Side-chain edits in a minibinder against a Puccinia methyltransferase-domain protein

The surface covered by the binder was mainly one helix of the target, where acidic side chains lay alongside aromatic and aliphatic ones, together with nearby loop residues and a second helical segment from much later in the chain. The target was a methyltransferase-domain-containing protein from Puccinia, and the binder was a three-helix design of 64 residues. All structures and binding outcomes described here were predicted by computation, and none was measured in an experiment.

Target sequence: MAIPALLIVSPSHLVGVTDADEEVFSLYTELAGWSERATEFDEARSAEAHRHPTRVGSLGFVDSGASVVAIRLEIRPPPQPSSSQQSGIGYSRRGRKAKHDPASQIMKGKEIQVELKQDILATTYRSGDTGSIVWRASIDLAELLWYELLFPSADARPLEMSAEEEHPCWRGFLDMGRLTGAARILELGAGTGSLGILCAGMFPPESTASWTVSDQFDLLAIIARNFGHNCIPLSTAPVPGDHGALHTIEEIDWLEVEKQWLKNQAHLQPNSEPSDCATRRYDLILAVDCLYNEALVLPLLRTLDHFASPPAADTPAGPTLVLVVSELRSSDVVELFLRHWLALRPRWSIFRLPLPLHRPLLNLNISKPHYAIWCGWKN

Starting binder sequence: MSERMRELLTDYVRREKPELSEEEVREIVEVLMKIYLARRELIKLTGKGGHIDDLRNLVKRILQ

This is the structural model for those sequences.
């Protein structure tokens, strides 16, 4: 089975998703148990219920586009086992007093600060337990991706797998070197652009990677303003890497992509309107917090299916890796999404990342039970 | 498969009622599996999805 080159965790260490009922039962029983013990989480859900989308029609903010949210991420190093573990290999070397390696004892964290403008009248409002700007999942995913980049070492093992197990097991779930070096990344439903902005510093100057932020037409202006406000170059050029920015912006309307997808399935007019975006091969497609409107579930899935490339002999990177990151809201929407994703033909491989991924990630917000991360690819 | 749901139900019953013996857990899970499969067949016949929250709530009431 051809596996995406970006995925470095074995699928045998992931939770296979083969039935929507089983996956939803597992996720929502864990969420319900956690909610009963987490008073603040229950209060946040009650507050969100009082902000019924149909009654408010907005995010509860009527401020103009002057509403700016400051976001601060602090990426702390994982706890280090003390002392005798200076790397077992160094113990087999001869040299004595020169064996001290102070750089290996100090891993540095990172702090990232950005400002995001919101246009509450142009977007559907959602809030978490902190009343955030509806993109809490993007912030929490950015934290995980930075953690994966900064601390890729042996601490990637799952907690239940002891050091005496035959596999060194988990080094993280993504090849961050490949991702930040040269990956072609497509972000669907970018909203305010927060994820791309928070992740911009991950890419070194020599990178040939590209990150396309996309949404419906009405959101492109606020995405561009947020990139500019944070001094991150953004281009409309379809070919990054000449003199253009790492980040590009495109309109991707899921309903319009669905129309093209349906034409391709019918074989009546294949390629009648070839899209330049559809002819690119992406290494990674991100759909973060896109599962909130039942009516958009099929358009989203068909958009994922449209842009994801299957394995091909001339593509050593393997199939496109798709990551779907979602806060668990309505179980009906999640069930509908999973059932139809499992029904796509040709069949997809679909897995859930078990959270927490390893011990240092236990303190990350993304490992809380109200999130799910699915990864999938075409076979 | 149905065996995966059996595992999920078994784990759930053990968490909610840790005082039960393994035989008692098995007996309860067998009843829950029959209910699950019957409801799944009814949903296929009616064309309606999204039944799993109803199952979880029913299981919770049965275990009280």
């Amino acid at each position: 089975m051809a596996i995406p080159a970006l995925l470095i965790v074995s699928p045998s260490h992931l939770v296979g998703v083969t039935d929507a009922d089983e996956e939803v039962f597992s996720l929502y029983t864990e969420l319900a148990g956690w909610s009963e013990r987490a008073t603040e989480f229950d209060e946040a859900r009650s507050a969100e219920a009082h902000r019924h989308p149909t009654r408010v029609g907005s995010l509860g903010f009527v401020d103009s586009g002057a509403s700016v949210v400051a976001i601060r991420l602090e990426i702390r190093p994982p706890p280090q086992p003390s002392s005798s573990q200076q790397s077992g290999i160094g113990y087999s070397r001869r040299g004595r007093k020169a064996k001290h390696d102070p750089a290996s004892q100090i891993m540095k964290g990172k702090e990232i600060q950005v400002e995001l403008k919101q246009d509450i009248l142009a977007t559907t409002y959602r809030s978490g337990d902190t009343g955030s700007i509806v993109w809490r999942a993007s912030i929490d995913l950015a934290e995980l991706l930075w953690y994966e980049l900064l601390f890729p070492s042996a601490d990637a093992r799952p907690l239940e797998m002891s050091a005496e197990e035959e596999h060194p097991c988990w080094r993280g779930f993504l090849d961050m070197g490949r991702l930040t070096g040269a990956a072609r990344i497509l972000e669907l439903g970018a909203g305010t652009g927060s994820l791309g902005i928070l992740c911009a510093g991950m890419f070194p100057p020599e990178s040939t990677a590209s990150w396309t932020v996309s949404d419906q037409f009405d959101l492109l202006a606020i995405i561009a303003r947020n990139f500019g406000h944070n001094c991150i170059p953004l281009s409309t050029a379809p070919v990054p890497g000449d003199h253009g920015a790492l980040h590009t912006i495109e309109e991707i309307d899921w309903l319009e992509v669905e129309k093209q997808w349906l034409k391709n399935q019918a074989h009546l007019q294949p390629n009648s309107e070839p899209s330049d975006c559809a002819t690119r091969r992406y290494d990674l497609i991100l759909a973060v917090d896109c599962l909130y409107n039942e009516a958009l579930v099929l358009p989203l899935l068909r958009t994922l299916d449209h842009f994801a490339s299957p394995p091909a002999a001339d593509t050593p990177a393997g199939p496109t890796l798709v990551l779907v990151v979602s806060e668990l809201r309505s179980s009906d929407v999640v069930e509908l999404f999973l059932r139809h994703w499992l029904a796509l033909r040709p069949r997809w491989s679909i897995f859930r990342l078990p959270l927490p991924l390893h011990r240092p990630l236990l303190n990350l917000n993304i490992s809380k039970p109200h999130y799910a991360i699915w990864c999938g690819w075409k076979n | 498969m149905s065996e995966r749901m059996r595992e999920l139900l078994t784990d759930y019953v053990r968490r909610e009622k840790p005082e039960l013996s393994e035989e008692e857990v098995r007996e309860i899970v067998e009843v829950l599996m029959k209910i699950y499969l019957a409801r799944r067949e009814l949903i296929k016949l009616t064309g309606k999805g999204g039944h799993i929250d109803d199952l979880r709530n029913l299981v919770k009431r049965i275990l009280q």

Each mutant was made from the running best, initially the starting design, and was compared with it. All edits were in the binder.

The interaction between the target and the M5H mutant was predicted to suffer greatly. Binder M5, in helix 1, had rested against target D21, E22 and F25, whereas the histidine mutant could not be placed on the target with confidence. A rigid, polar ring was probably a poor substitute for a flexible, nonpolar chain beside target F25. The starting design remained the running best.

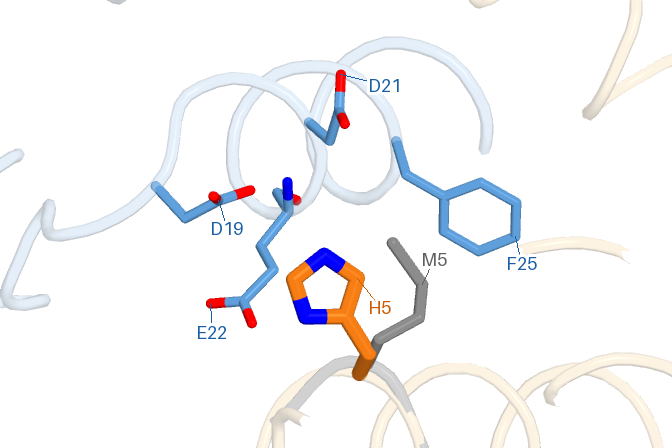
M5H near target D21, E22 and F25, with the mutant laid onto the earlier pose, the old side chain in gray, the new one in orange and target residues in blue. These views use one predicted model apiece and draw its polar contacts as dashes; some don't hold up in repeat predictions, and the text doesn't count them.

M5R appeared to impair predicted binding severely. Arginine might in principle have paired with target D21 or E22, the acids that the methionine touched, but again no reliable pose emerged. This suggested that nonpolar contact mattered more at this position than complementary charge, and methionine was retained.

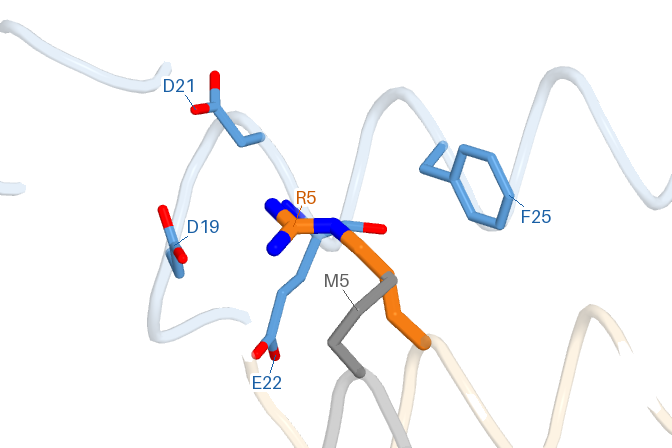
M5R with target D19, D21, E22 and F25.

As a result of R56Y, predicted affinity increased. In binder helix 3, R56 had leaned only on target T29, while the tyrosine also reached target F25 and Y28, plausibly because an aromatic ring suited that aromatic patch. The binder shifted as well: its R39 replaced its R40 in a salt bridge to target D21, its D54 gained a hydrogen bond to target S331, and its I52 left target V24 and F25. This mutant became the running best.

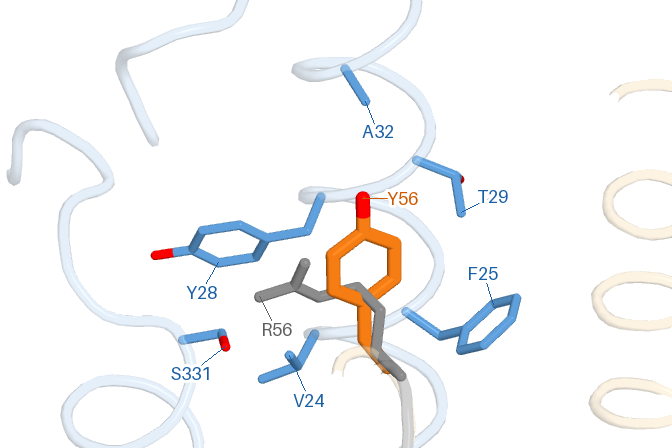
R56Y with target F25, Y28 and T29, the old binder laid onto the new pose.

With D54Q engineered into the binder, the target was predicted to find it a far looser partner. Binder D54, in helix 3, had hydrogen-bonded to target S331 and lain against both that serine and target E335. The glutamine made no lasting contact, and in the shifted pose binder N57 also lost a hydrogen bond to target S331. The short carboxylate may have helped to seat helix 3 in a way the longer amide could not. Aspartate was kept.

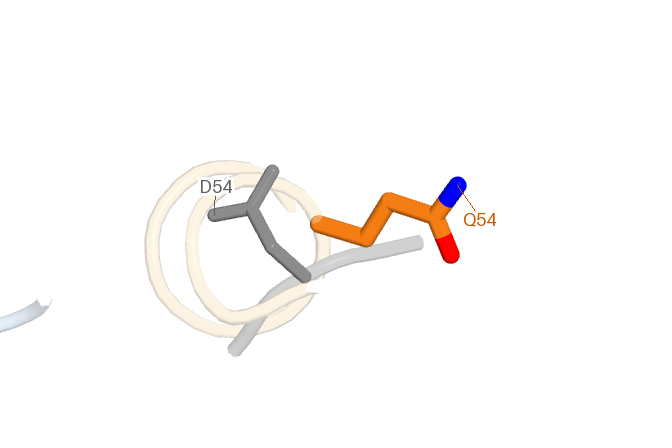
D54Q, with the old binder laid onto the new pose and no target residue near enough to be drawn.

The modelled interaction between the target and the M1G mutant benefited. Binder M1, in the N-terminal loop, had made no stable contact, and the glycine only grazed target E22. Elsewhere, binder L55 gained a backbone hydrogen bond to target D21. The contacts at the edited position did little to explain the improvement, but M1G was carried forward.

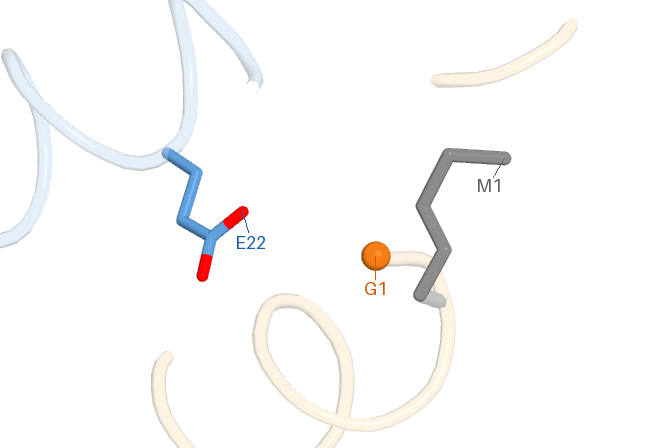
M1G with target E22.

Y56F appeared to weaken computed binding. In binder helix 3, the phenylalanine met the same target residues as the tyrosine, F25, Y28 and T29, so the contacts did not account for the loss. The hydroxyl was the only chemical difference and may have suited a partly solvated edge of the patch. Tyrosine stayed.

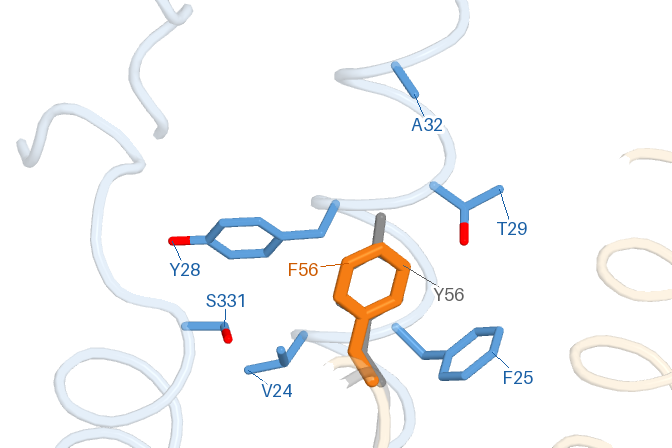
Y56F with target F25, Y28 and T29.

Following L55V, expected affinity decreased. Binder L55, in helix 3, had touched target D21 and made a backbone hydrogen bond to it. Valine touched target D21 and F25 but lacked that bond. Binder R40 regained its salt bridge to target D21, while binder Y36, R39 and I43 lost contacts with target D19, E335 and R339, respectively. Valine's shorter reach and lower helix propensity may both have contributed, and the edit was dropped.

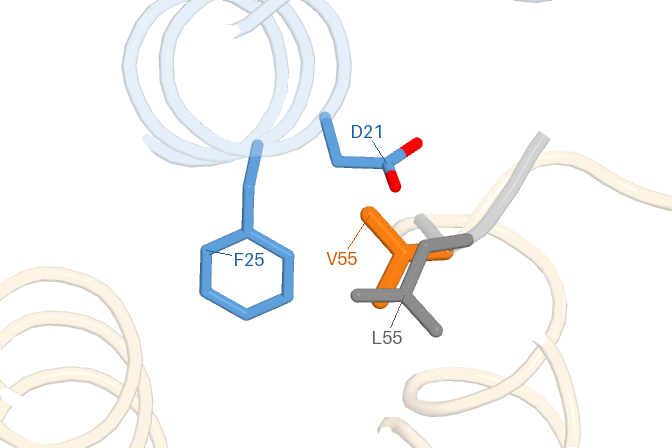
L55V with target D21 and F25.

When H51S and D53M were built in together, the binder became a tighter predicted partner for the target. In a binder loop, H51 had brushed target E294, and the serine lightly touched target S331, D332 and E335. In helix 3, binder D53 had by then come close to the like-charged target D332, whereas the methionine lay against target V24 and Y28. The pose shifted, and binder D54 lost its hydrogen bond to target S331. Trading charge repulsion for nonpolar contact was a plausible benefit, but neither edit was tested alone, so neither could be given the credit. Both entered the running best.

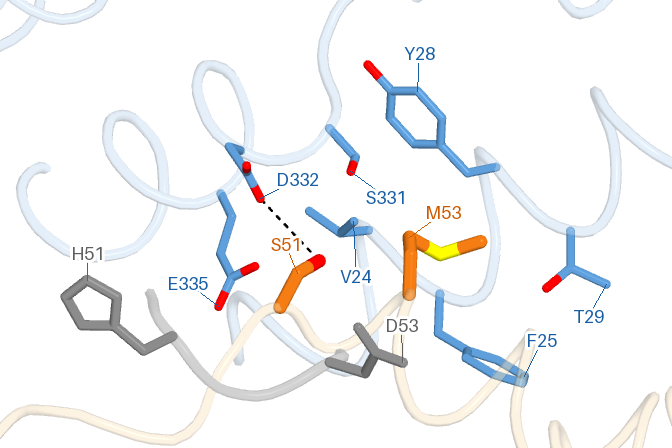
H51S and D53M with target V24, Y28, S331, D332 and E335, the old binder laid onto the new pose.

The target's interaction with the L8K mutant was computed to suffer badly. Binder L8, in helix 1, had fitted against target E22, F25 and S26. Lysine exchanged that packing for a salt bridge to target E22, the binder moved, and binder R39 lost its salt bridge to target D21. The new ion pair seemed a poor return for the lost hydrophobic contact, and leucine was retained.

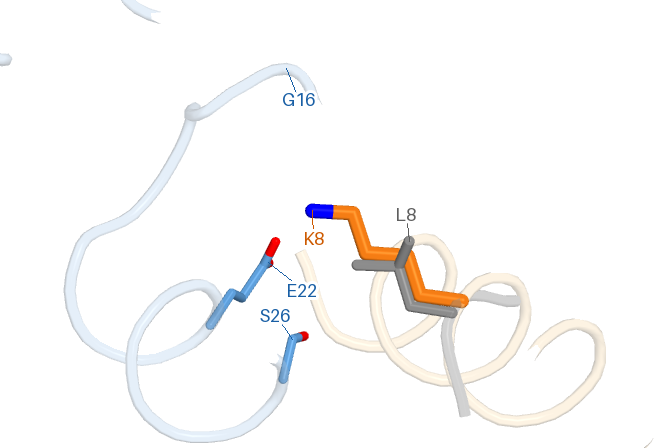
L8K with target G16, E22 and S26, the old binder laid onto the new pose.

M53Y appeared to impair modelled binding. The methionine in binder helix 3 had spanned target V24 and Y28, but the tyrosine kept only Y28. Binder R39 also came near the like-charged target R339. A flexible chain probably followed this surface better than a broad, rigid ring, and the running best was unchanged.

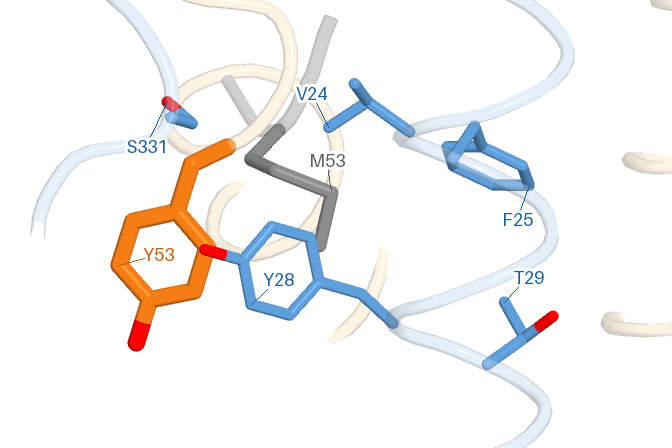
M53Y with target V24, F25 and Y28.

As a consequence of R39Y, computed affinity fell sharply. Binder R39, in helix 2, had formed salt bridges with target D21 and E335, which the tyrosine scarcely reached. Binder M5 and Y36 also lost contact with target D21. Positive charge appeared to be important opposite these acids, and arginine was kept.

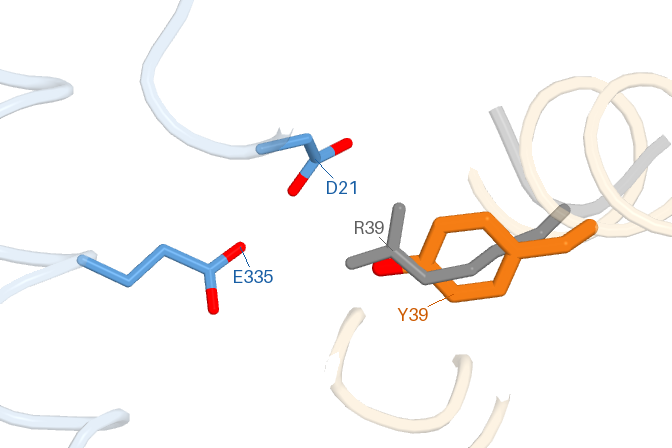
R39Y with target D21 and E335.

Once L55F was introduced, the target was expected to find the binder a tighter partner. In the running best, binder L55 no longer made steady contact, whereas phenylalanine reached from helix 3 to target F25. Contact between the rings apparently outweighed losses elsewhere, including the salt bridge from binder R39 to target E335. Valine had also touched target F25 in an earlier background, so the size or aromatic character of the side chain probably mattered more than contact alone. L55F was carried forward.

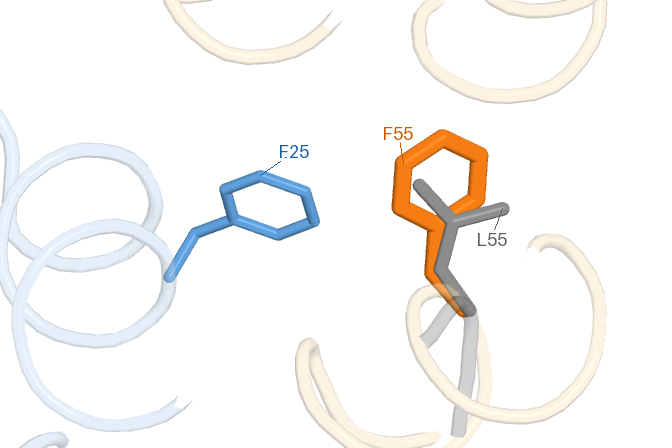
L55F with target F25.

The predicted interaction between the target and the I52N mutant suffered. Binder I52, in helix 3, had nestled against target D21, V24 and F25, while the asparagine only skimmed target D332. The pose changed, and binder Y36 and R40 lost their contacts with target D21. A small polar amide was probably unable to hold the nonpolar patch, and isoleucine stayed.

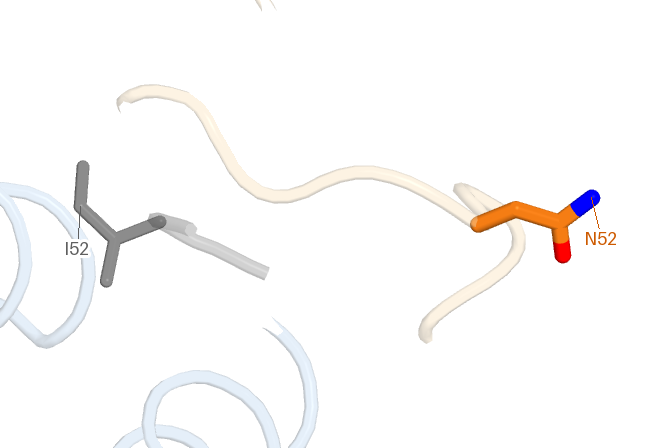
I52N, with the old binder laid onto the new pose and no target residue close enough to be shown.

M5S appeared to weaken predicted binding greatly. The methionine in binder helix 1 had lain against target E22 and F25. Serine kept contact with target E22 and added hydrogen bonds to it, but no longer reached target F25, and binder L8 lost contact with target S26. Together with the histidine and arginine mutants, this pointed to a need for a sizeable nonpolar side chain here. The edit was not kept.

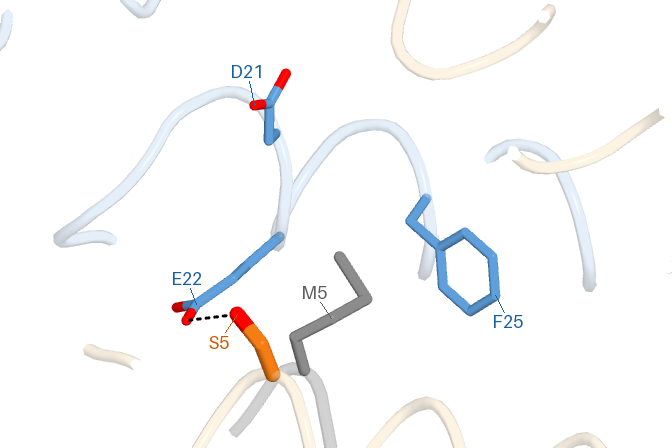
M5S with target D21, E22 and F25.

The best design overall carried M1G, H51S, D53M, L55F and R56Y. It ranked far above the starting design in predicted binding, and its interface was modelled with confidence.

Final binder sequence: GSERMRELLTDYVRREKPELSEEEVREIVEVLMKIYLARRELIKLTGKGGSIMDFYNLVKRILQ

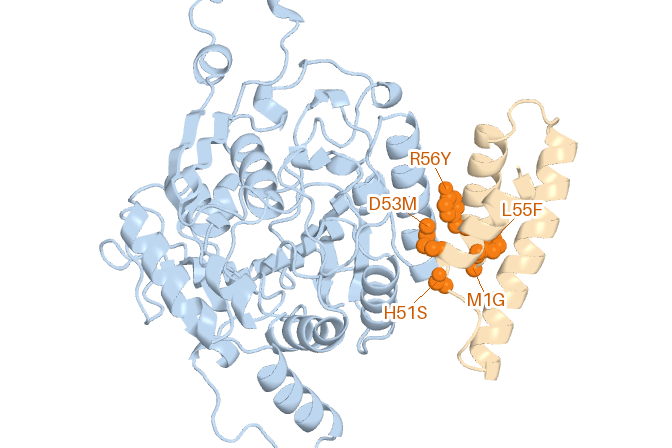
The final complex, with the target in pale blue, the binder in pale orange and the side chains that differ from the start as orange spheres.

Taken together, the predictions favored a binder that surrounded target F25 and its neighbors with hydrophobic side chains. Binder helix 1 supplied M5, L8 and the unedited L9. Helix 3 supplied an aliphatic I52, an aromatic F55, a Y56 that did better with its hydroxyl, and a flexible M53, which in the final model lay against target Y28 and S331. Around this core, the models placed positive charge opposite the target's acids, above all binder R39 at target D21. Binder R40 paired with target D19 and D21, and binder R15 with target E30, although neither position was varied. The predictions also preferred aspartate to glutamine at binder position 54 and glycine to methionine at position 1, for reasons that the final contacts left unclear.

The predictions disfavored polar or charged replacements at binder positions 5, 8 and 52, even where these made a new hydrogen bond or salt bridge. They likewise argued against valine at 55, tyrosine at 53 and giving up the positive charge at 39.